Student: The target is a DUF1643 domain-containing protein from Bifidobacterium.

Target sequence: MRRLIAEMPNTYIRSLADISEDGRYRYELSRTWDDALPSIAFILLNPSTADAYTDDRTVEHCVAYARRWGYGTVSMYNLYAYRTTYPKELEAQGFPIGPQNDEILKSVAASGIRIIVAWGNNAPAERINAVMAIIGRPVECLGINKNGSPKHPSRLSYNLQPQAWPY

Starting minibinder: VQALRWAIDDDQEDLRDNQQELRELRRLFREALRESSDREERRELRQNKRKIVRTANEILREIRQDIRSNRRALRRELRRLGLPLR

Computed backbone of the complex, before any changes:
Amino acid sequence: MRRLIAEMPNTYIRSLADISEDGRYRYELSRTWDDALPSIAFILLNPSTADAYTDDRTVEHCVAYARRWGYGTVSMYNLYAYRTTYPKELEAQGFPIGPQNDEILKSVAASGIRIIVAWGNNAPAERINAVMAIIGRPVECLGINKNGSPKHPSRLSYNLQPQAWPY
Amino acid sequence: VQALRWAIDDDQEDLRDNQQELRELRRLFREALRESSDREERRELRQNKRKIVRTANEILREIRQDIRSNRRALRRELRRLGLPLR
Repeated sequence: MRRLIAEMPNTYIRSLADISEDGRYRYELSRTWDDALPSIAFILLNPSTADAYTDDRTVEHCVAYARRWGYGTVSMYNLYAYRTTYPKELEAQGFPIGPQNDEILKSVAASGIRIIVAWGNNAPAERINAVMAIIGRPVECLGINKNGSPKHPSRLSYNLQPQAWPY
Repeated sequence: VQALRWAIDDDQEDLRDNQQELRELRRLFREALRESSDREERRELRQNKRKIVRTANEILREIRQDIRSNRRALRRELRRLGLPLR
């Protein structure tokens, strides 16, 4: 029942996106609906179409999870800050990380925020290892693919709980 | 070859999970409509149902497309390696 009502349009207190001047990189996207509740972070592969004003399906799923789990803010980060809807383009551009991305991930790690990794089964192992070294602590995921990677949120049902990601 | 088989297995699992979710959503909408007598509330429920079902069907379609694409890639790789198409 509450699932049906939860699909109503989201209203946010704050809606932010940290996008580079040239528009190529998105380092952070956040949505706040309740300042009294804690924050949670997701780390995905790379940003798509969402910006400060527009949610895509992935943002909608992450917001829905965070609301259900009792959080008031979701913050979204990526292995690569390069904005594209096409995985082939990410590879064709040489997997651009973005010059500020690692510093932002270091800040996220240092904050002690709960982290859900959800970059899917196509992330290069070298980049995963680099980001996990930056994080330096255990993380959680939404599910585990057969190759050991954490599942991406866009296909998952809303009725799930975080689980440990065995890195 | 194993990476493609794993991707297909993962996609098939996602397909089953999303089909189950859609069945549950439809059940919940039927229950909510049965319990509602207010004309405006019923109209909103039907509109919300249409939006959610449309999104769920788009997800299912995308998963099926990925399965087909990965199966084609798997067959190409098996042929390139001279292996059985299984």

All structures and binding effects here are computed predictions, not measurements.

In the binder's second helix, Ile63 rests against target Arg155. Is binding diminished in the Ile63Asp variant?

Tutor: Yes, predicted binding is greatly diminished, and no reliable pose emerges. An acid beside arginine sounds attractive, but this position probably needs a nonpolar side chain.

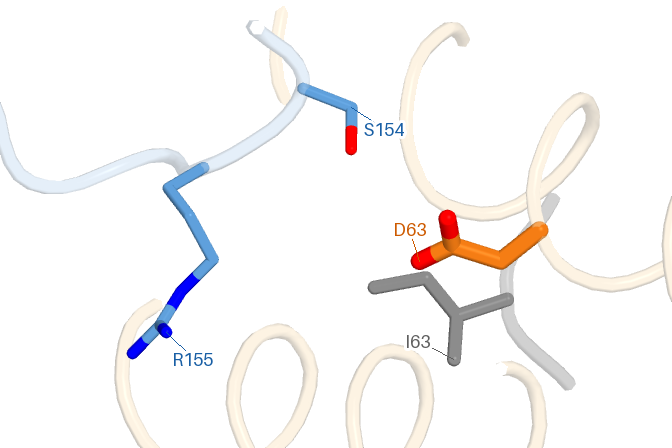
Ile63Asp near target Ser154 and Arg155, with the old side chain gray, the new one orange and target residues blue. Dashes in these pictures mark polar contacts in a single prediction; some don't hold up in repeat predictions, and the text doesn't count them.

Student: A turn along, binder Asp66 forms a salt bridge with target Arg155. Could Asp66Glu give a tighter hold?

Tutor: No, the modelled hold stays similar. Glutamate keeps the bridge, so either acid seems to reach. The starting design remains our template, the best so far.

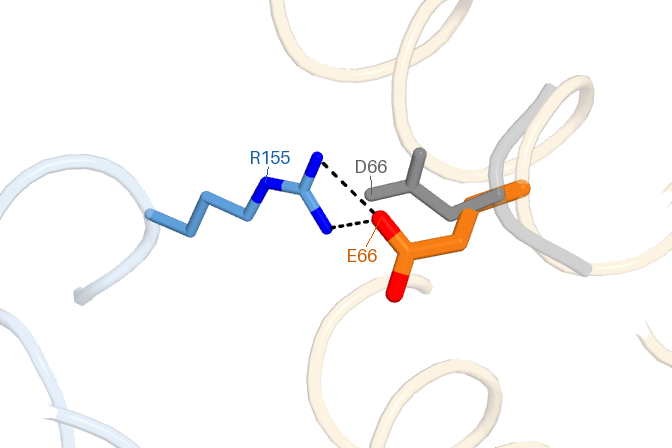
Asp66Glu beside target Arg155.

Student: Binder Glu62 pairs with target Arg57. Is Glu62Phe a neutral change?

Tutor: No, it's predicted to be detrimental, and the binder's placement becomes uncertain. An aromatic ring apparently cannot replace the charge pairing.

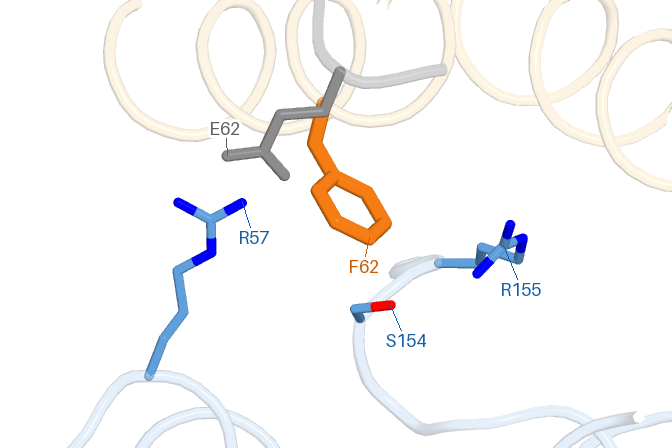
Glu62Phe with target Arg57, Ser154 and Arg155.

Student: Trp6, in the binder's first helix, lies against target Lys146 and Asn147, while binder Ile52 meets target Glu7. Does Trp6Asp + Ile52Arg strengthen binding?

Tutor: No, computed binding stays about the same. Asp6 still touches target Lys146, and Arg52 only grazes target Leu4, Ile5 and Tyr158. Binder Glu13 and Asp14 lose salt bridges, perhaps offset by a new hydrogen bond from binder Glu21 to target Ser157.

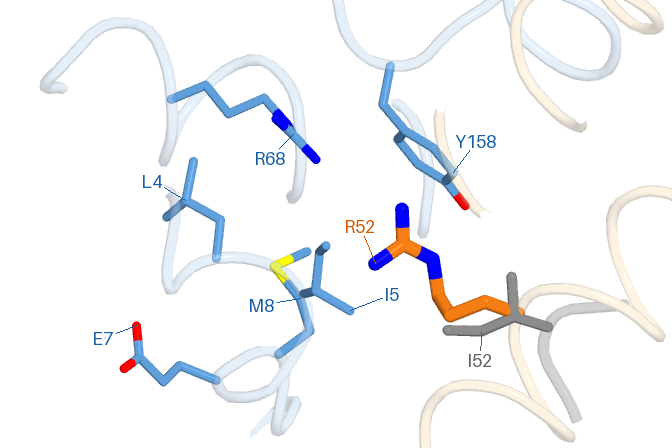
Ile52Arg among target Leu4, Ile5, Glu7 and Tyr158.

Student: Binder Ile59 leans on target Arg57, and binder Asp66 pairs with target Arg155. Is binding diminished with Ile59Ser + Asp66Tyr?

Tutor: Yes, sharply in the prediction, leaving no dependable pose. Lost nonpolar packing, the lost charge or both could be responsible.

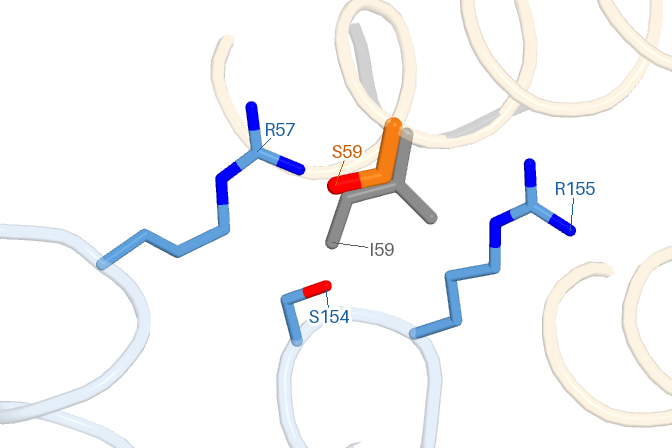
Ile59Ser laid onto the template's pose, near target Arg57, Ser154 and Arg155.

Student: In the binder's first helix, Glu21 touches target Ser157, while Glu35 has no steady partner. Could Glu21Met + Glu35Asp tighten the hold?

Tutor: No, the expected hold is similar. Met21 reaches target Tyr158 as well as Ser157, and binder Asp35 stays unengaged. The added contact seems to bring little.

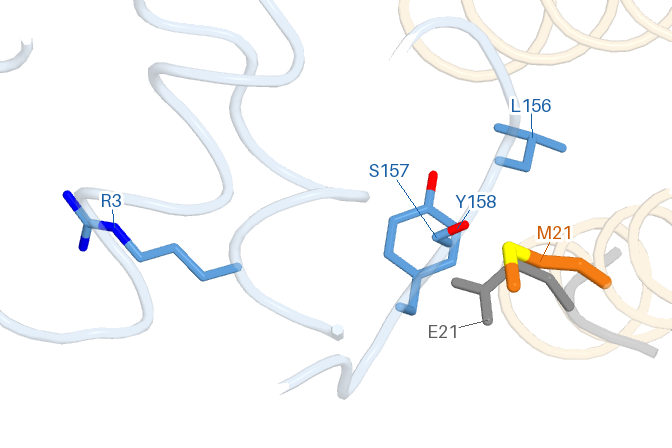
Glu21Met near target Ser157 and Tyr158.

Student: Binder Leu28 sits against target Leu4. Is Glu21Gly + Leu28Glu, which also removes the side chain beside target Ser157, neutral for binding?

Tutor: No, it's predicted to be highly beneficial, and this candidate becomes the template. Glu28 forms a salt bridge with target Arg68, while Gly21 just brushes target Ser157 and Asn159. The pose shifts: binder Glu24, Phe29 and Lys51 engage target Asn159, Ala6 and Glu60 respectively, while binder Asp11, Asp14 and Ile63 ease away from target Arg155. The new charge pair and the room left by glycine may favor this seating, but their contributions cannot be separated.

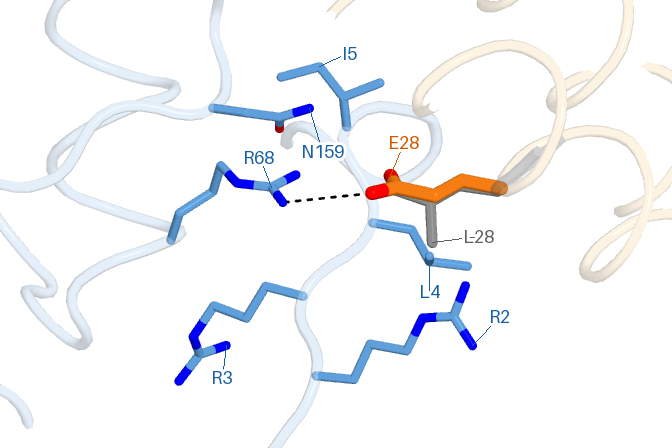
Leu28Glu near target Leu4 and Arg68, with the old binder laid onto the new pose.

Student: Binder Asp14 now bridges to target Lys151, in a loop. Does Asp14Asn strengthen binding?

Tutor: Yes, it strengthens modelled binding and joins the template. Asn14 hydrogen-bonds to that lysine, and binder Glu62 settles against target Arg155, although binder Asp10 and Glu13 lose their bridges to target Lys146. A neutral amide seems sufficient here, but the contacts don't clearly explain the gain.

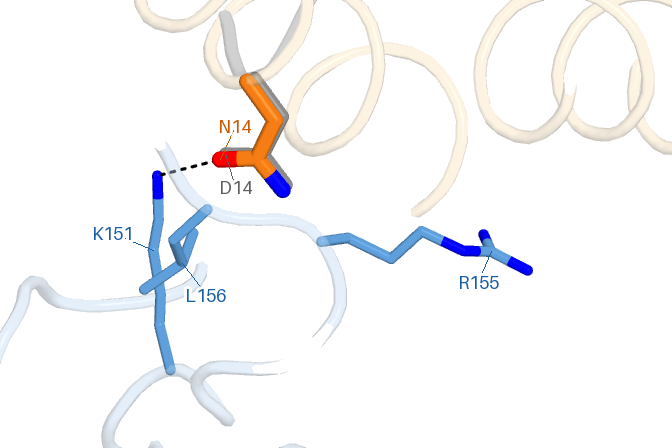
Asp14Asn with target Lys151, Arg155 and Leu156.

Student: Binder Ile63 now only skims target Arg155. Is binding diminished in the Ile63Glu variant?

Tutor: Yes, it's predicted to fall steeply, with no trustworthy pose. Both acids fare badly here, which suggests that negative charge is unwelcome even when isoleucine's own contact is light.

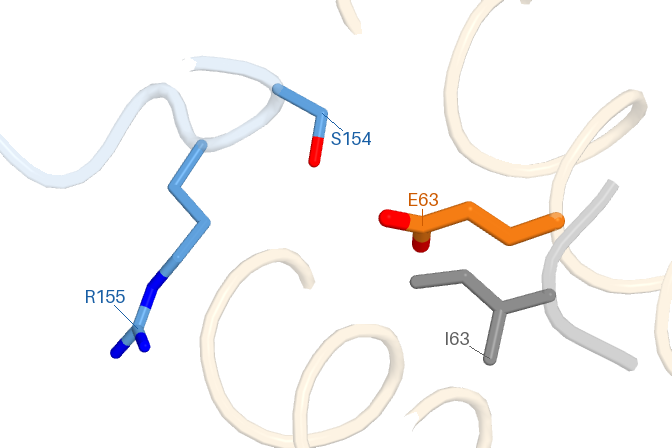
Ile63Glu beside target Ser154 and Arg155.

Student: Binder Asn18 hydrogen-bonds to the backbone of target Arg155 and Ser157, and binder Glu62 bridges target Arg57 and Arg155. Could Asn18Val + Glu62Asp give a tighter hold?

Tutor: No, the computed hold is far looser and the pose unresolved. Valine's side chain cannot make hydrogen bonds, and aspartate may be too short to span the arginines. Either could account for it.

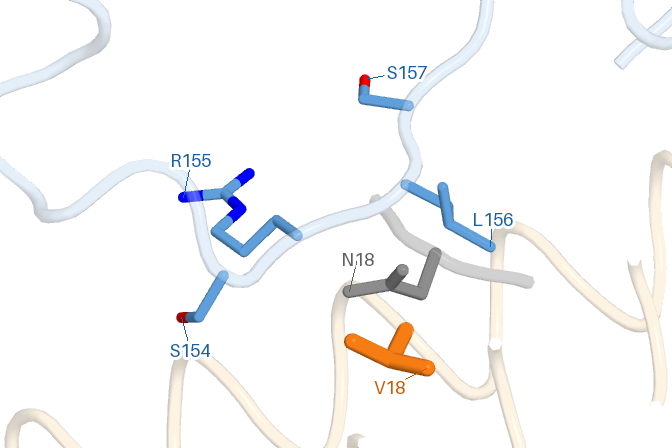
Asn18Val by the target loop from Ser154 to Ser157.

Student: Early in the first helix, binder Asp9 touches target Lys146. Is Asp9Glu a neutral change?

Tutor: Yes, neutral in the prediction. Glu9 keeps the same contact and charge, and its extra length apparently adds nothing.

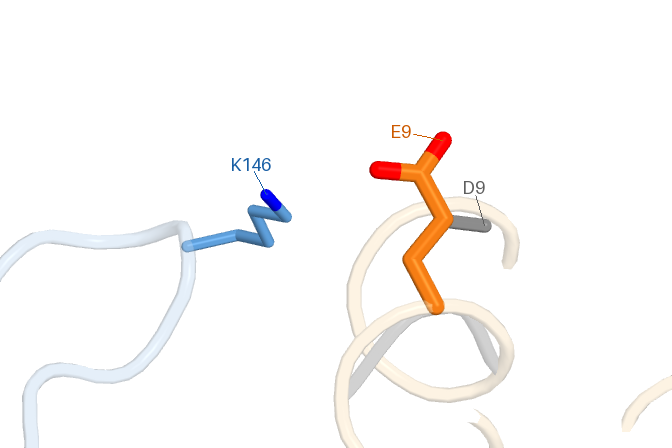
Asp9Glu next to target Lys146.

Student: Binder Glu31 pairs with target Arg2, and binder Ile59 lies against target Arg57 and Arg155. Does Glu31Thr + Ile59Trp strengthen binding?

Tutor: No, predicted binding gets much weaker, without a convincing pose. Tryptophan may crowd the arginines where serine earlier offered too little, though each came with another mutation that removed a salt bridge.

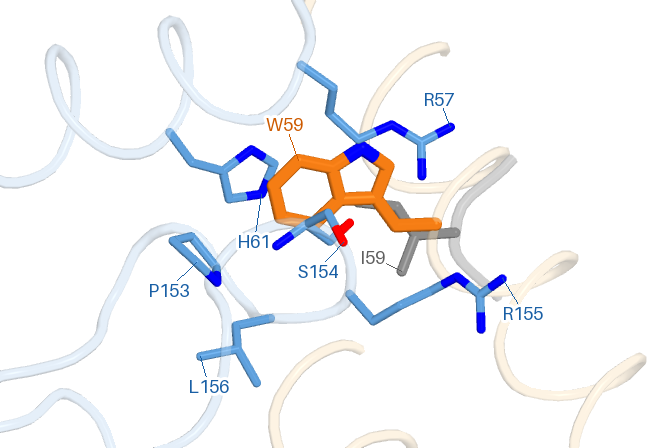
Ile59Trp laid onto the template's pose, near target Arg57, His61 and Arg155.

Student: Binder Leu25 contacts target Tyr158, and binder Glu62 still spans those arginines. Is binding diminished with Leu25Phe + Glu62Gln?

Tutor: Yes, heavily diminished in the model, and the binder cannot be placed reliably. Glutamine keeps the length but drops the charge, consistent with position 62 needing both. The bulkier phenylalanine could also be at fault.

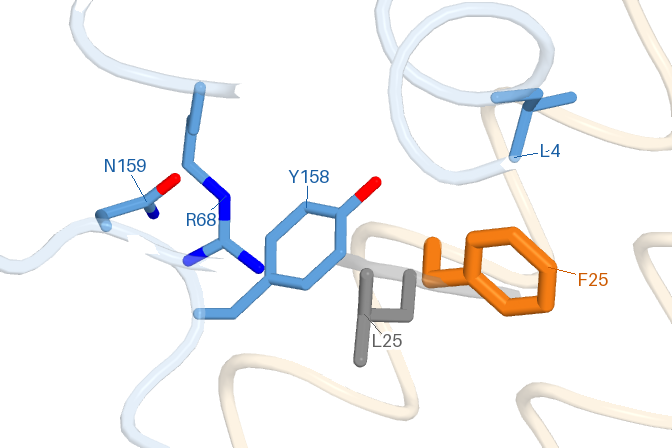
Leu25Phe among target Leu4, Arg68, Tyr158 and Asn159.

Student: Binder Trp6 still covers target Lys146 and Asn147. Could Trp6Asp alone tighten the hold?

Tutor: No, the predicted hold stays similar. Asp6 retains only the contact with target Lys146, so the large ring appears dispensable. The template is unchanged.

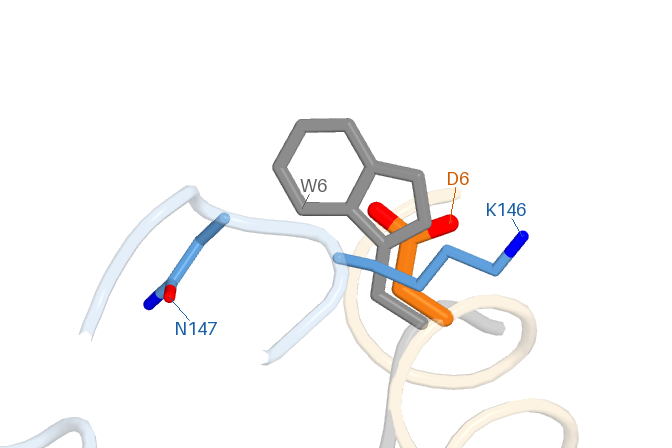
Trp6Asp with target Lys146 and Asn147.

Student: Binder Asn18 bonds to the backbone of target Arg155 and Ser157, while Ala56, in the binder's second helix, makes no lasting contact. Is Asn18Ala + Ala56Tyr neutral?

Tutor: No, it's computed to be beneficial, and both mutations enter the template. Tyr56 lies against target Ser157 and Tyr158 and hydrogen-bonds to the latter's backbone. Ala18 hardly reaches target Ser157, but binder Asp17 now hydrogen-bonds to it. Binder Leu25, Glu28 and Phe29 give up some packing. Plausibly the tyrosine fills unused space while alanine lets the loop fit differently, though neither is tested alone.

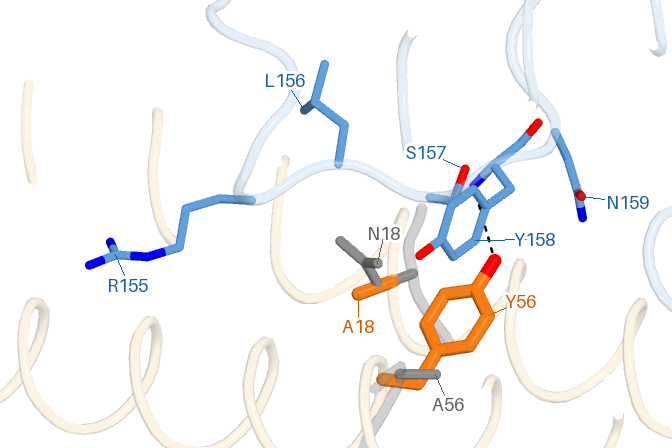
Asn18Ala + Ala56Tyr along the target loop from Arg155 to Asn159.

Student: Binder Asp66 retains its salt bridge to target Arg155. Does Asp66Pro strengthen binding?

Tutor: No, expected binding gets far weaker. Pro66 scarcely meets the arginine, and binder Asp17 lets go of target Ser157, although binder Tyr56 gains a hydrogen bond there. Proline removes the charge and probably distorts the helix too.

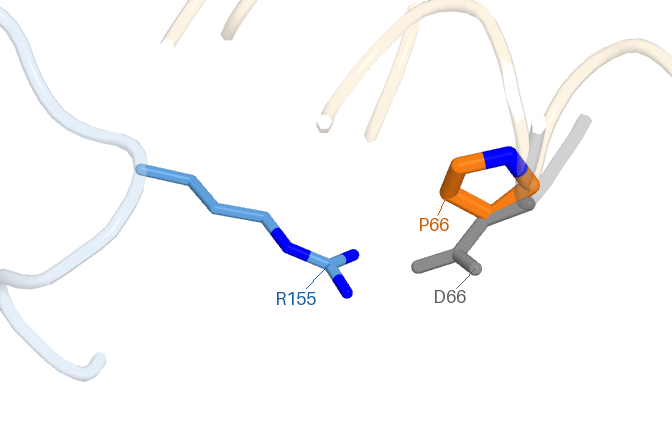
Asp66Pro beside target Arg155.

Student: Binder Glu24 hydrogen-bonds to target Asn159, and binder Glu58 pairs with target Arg57. Is binding diminished with Glu24Val + Glu58Asp?

Tutor: No, it is undiminished, predicted about level with the template, which stays. Val24 rests on target Asn159, and Asp58 all but loses target Arg57. A bridge gained between binder Lys51 and target Glu60 may compensate.

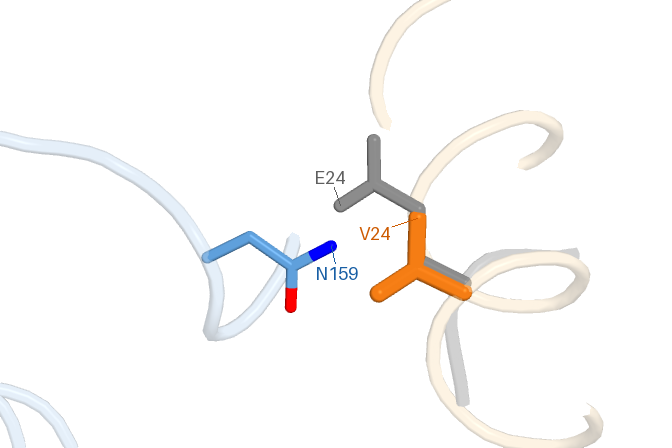
Glu24Val next to target Asn159.

Student: Binder Thr55 touches target Arg57 and Tyr158, a turn from binder Glu58 and its salt bridge. Could Thr55Met + Glu58Trp give a tighter hold?

Tutor: No, the modelled hold is looser. Met55 contacts target Met8 and Tyr158, and Trp58 lies against target Arg57 without pairing charges. Binder Asp10, Asp11 and Glu13 gain salt bridges, but binder Asp17 loses target Ser157. The losses seem to outweigh those gains, with the blame unclear between the mutations.

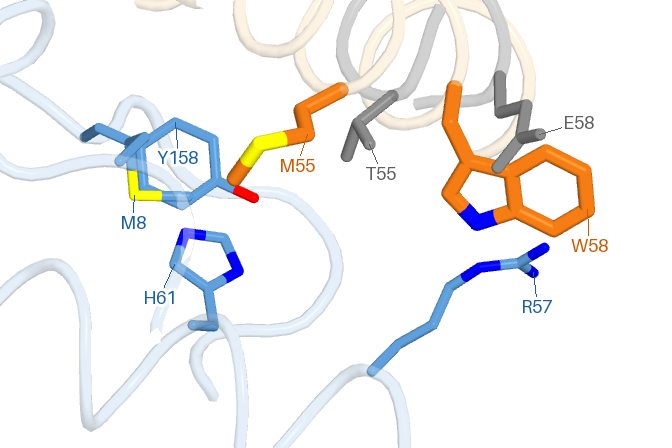
Thr55Met + Glu58Trp among target Met8, Arg57, His61 and Tyr158.

Student: Which candidate comes out best overall?

Tutor: The one carrying Asp14Asn + Asn18Ala + Glu21Gly + Leu28Glu + Ala56Tyr, which is predicted to bind far better than the start.

Its sequence: VQALRWAIDDDQENLRDAQQGLRELRREFREALRESSDREERRELRQNKRKIVRTYNEILREIRQDIRSNRRALRRELRRLGLPLR

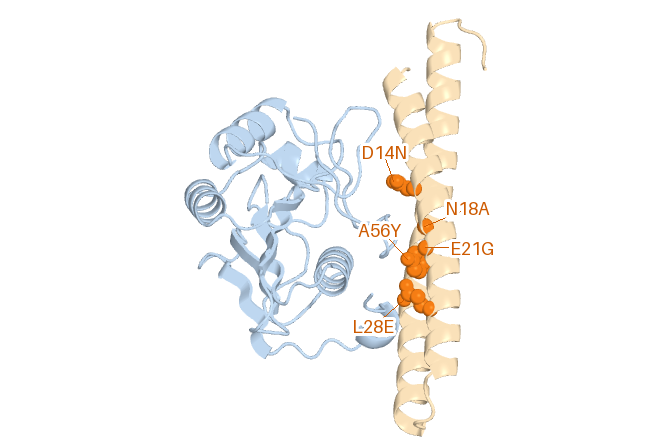
The whole final complex, with the target pale blue, the binder pale orange and side chains that differ from the start as orange spheres.

Student: So what does this target want from a binder?

Tutor: The predictions favor a second helix that meets target Arg57 and Arg155 with both charge and nonpolar packing: glutamate at 62, either acid at 66, and isoleucine at 63 and probably 59. Along the target loop around Ser157 and Tyr158, they favor binder Tyr56 together with a small Ala18, with Asp17 supplying hydrogen bonds. They also favor binder Glu28 facing target Arg68, in company with binder Gly21, and an amide at binder position 14 for target Lys151.

Binder positions 6 and 9 look tolerant of the mutations tried. The predictions argue against acids at 63, proline at 66 and replacing Glu62 and, less certainly because the mutations came in pairs, against serine or tryptophan at 59 and added bulk at 55 and 58. Even beside a target arginine, whether an acid suits depends on the exact position.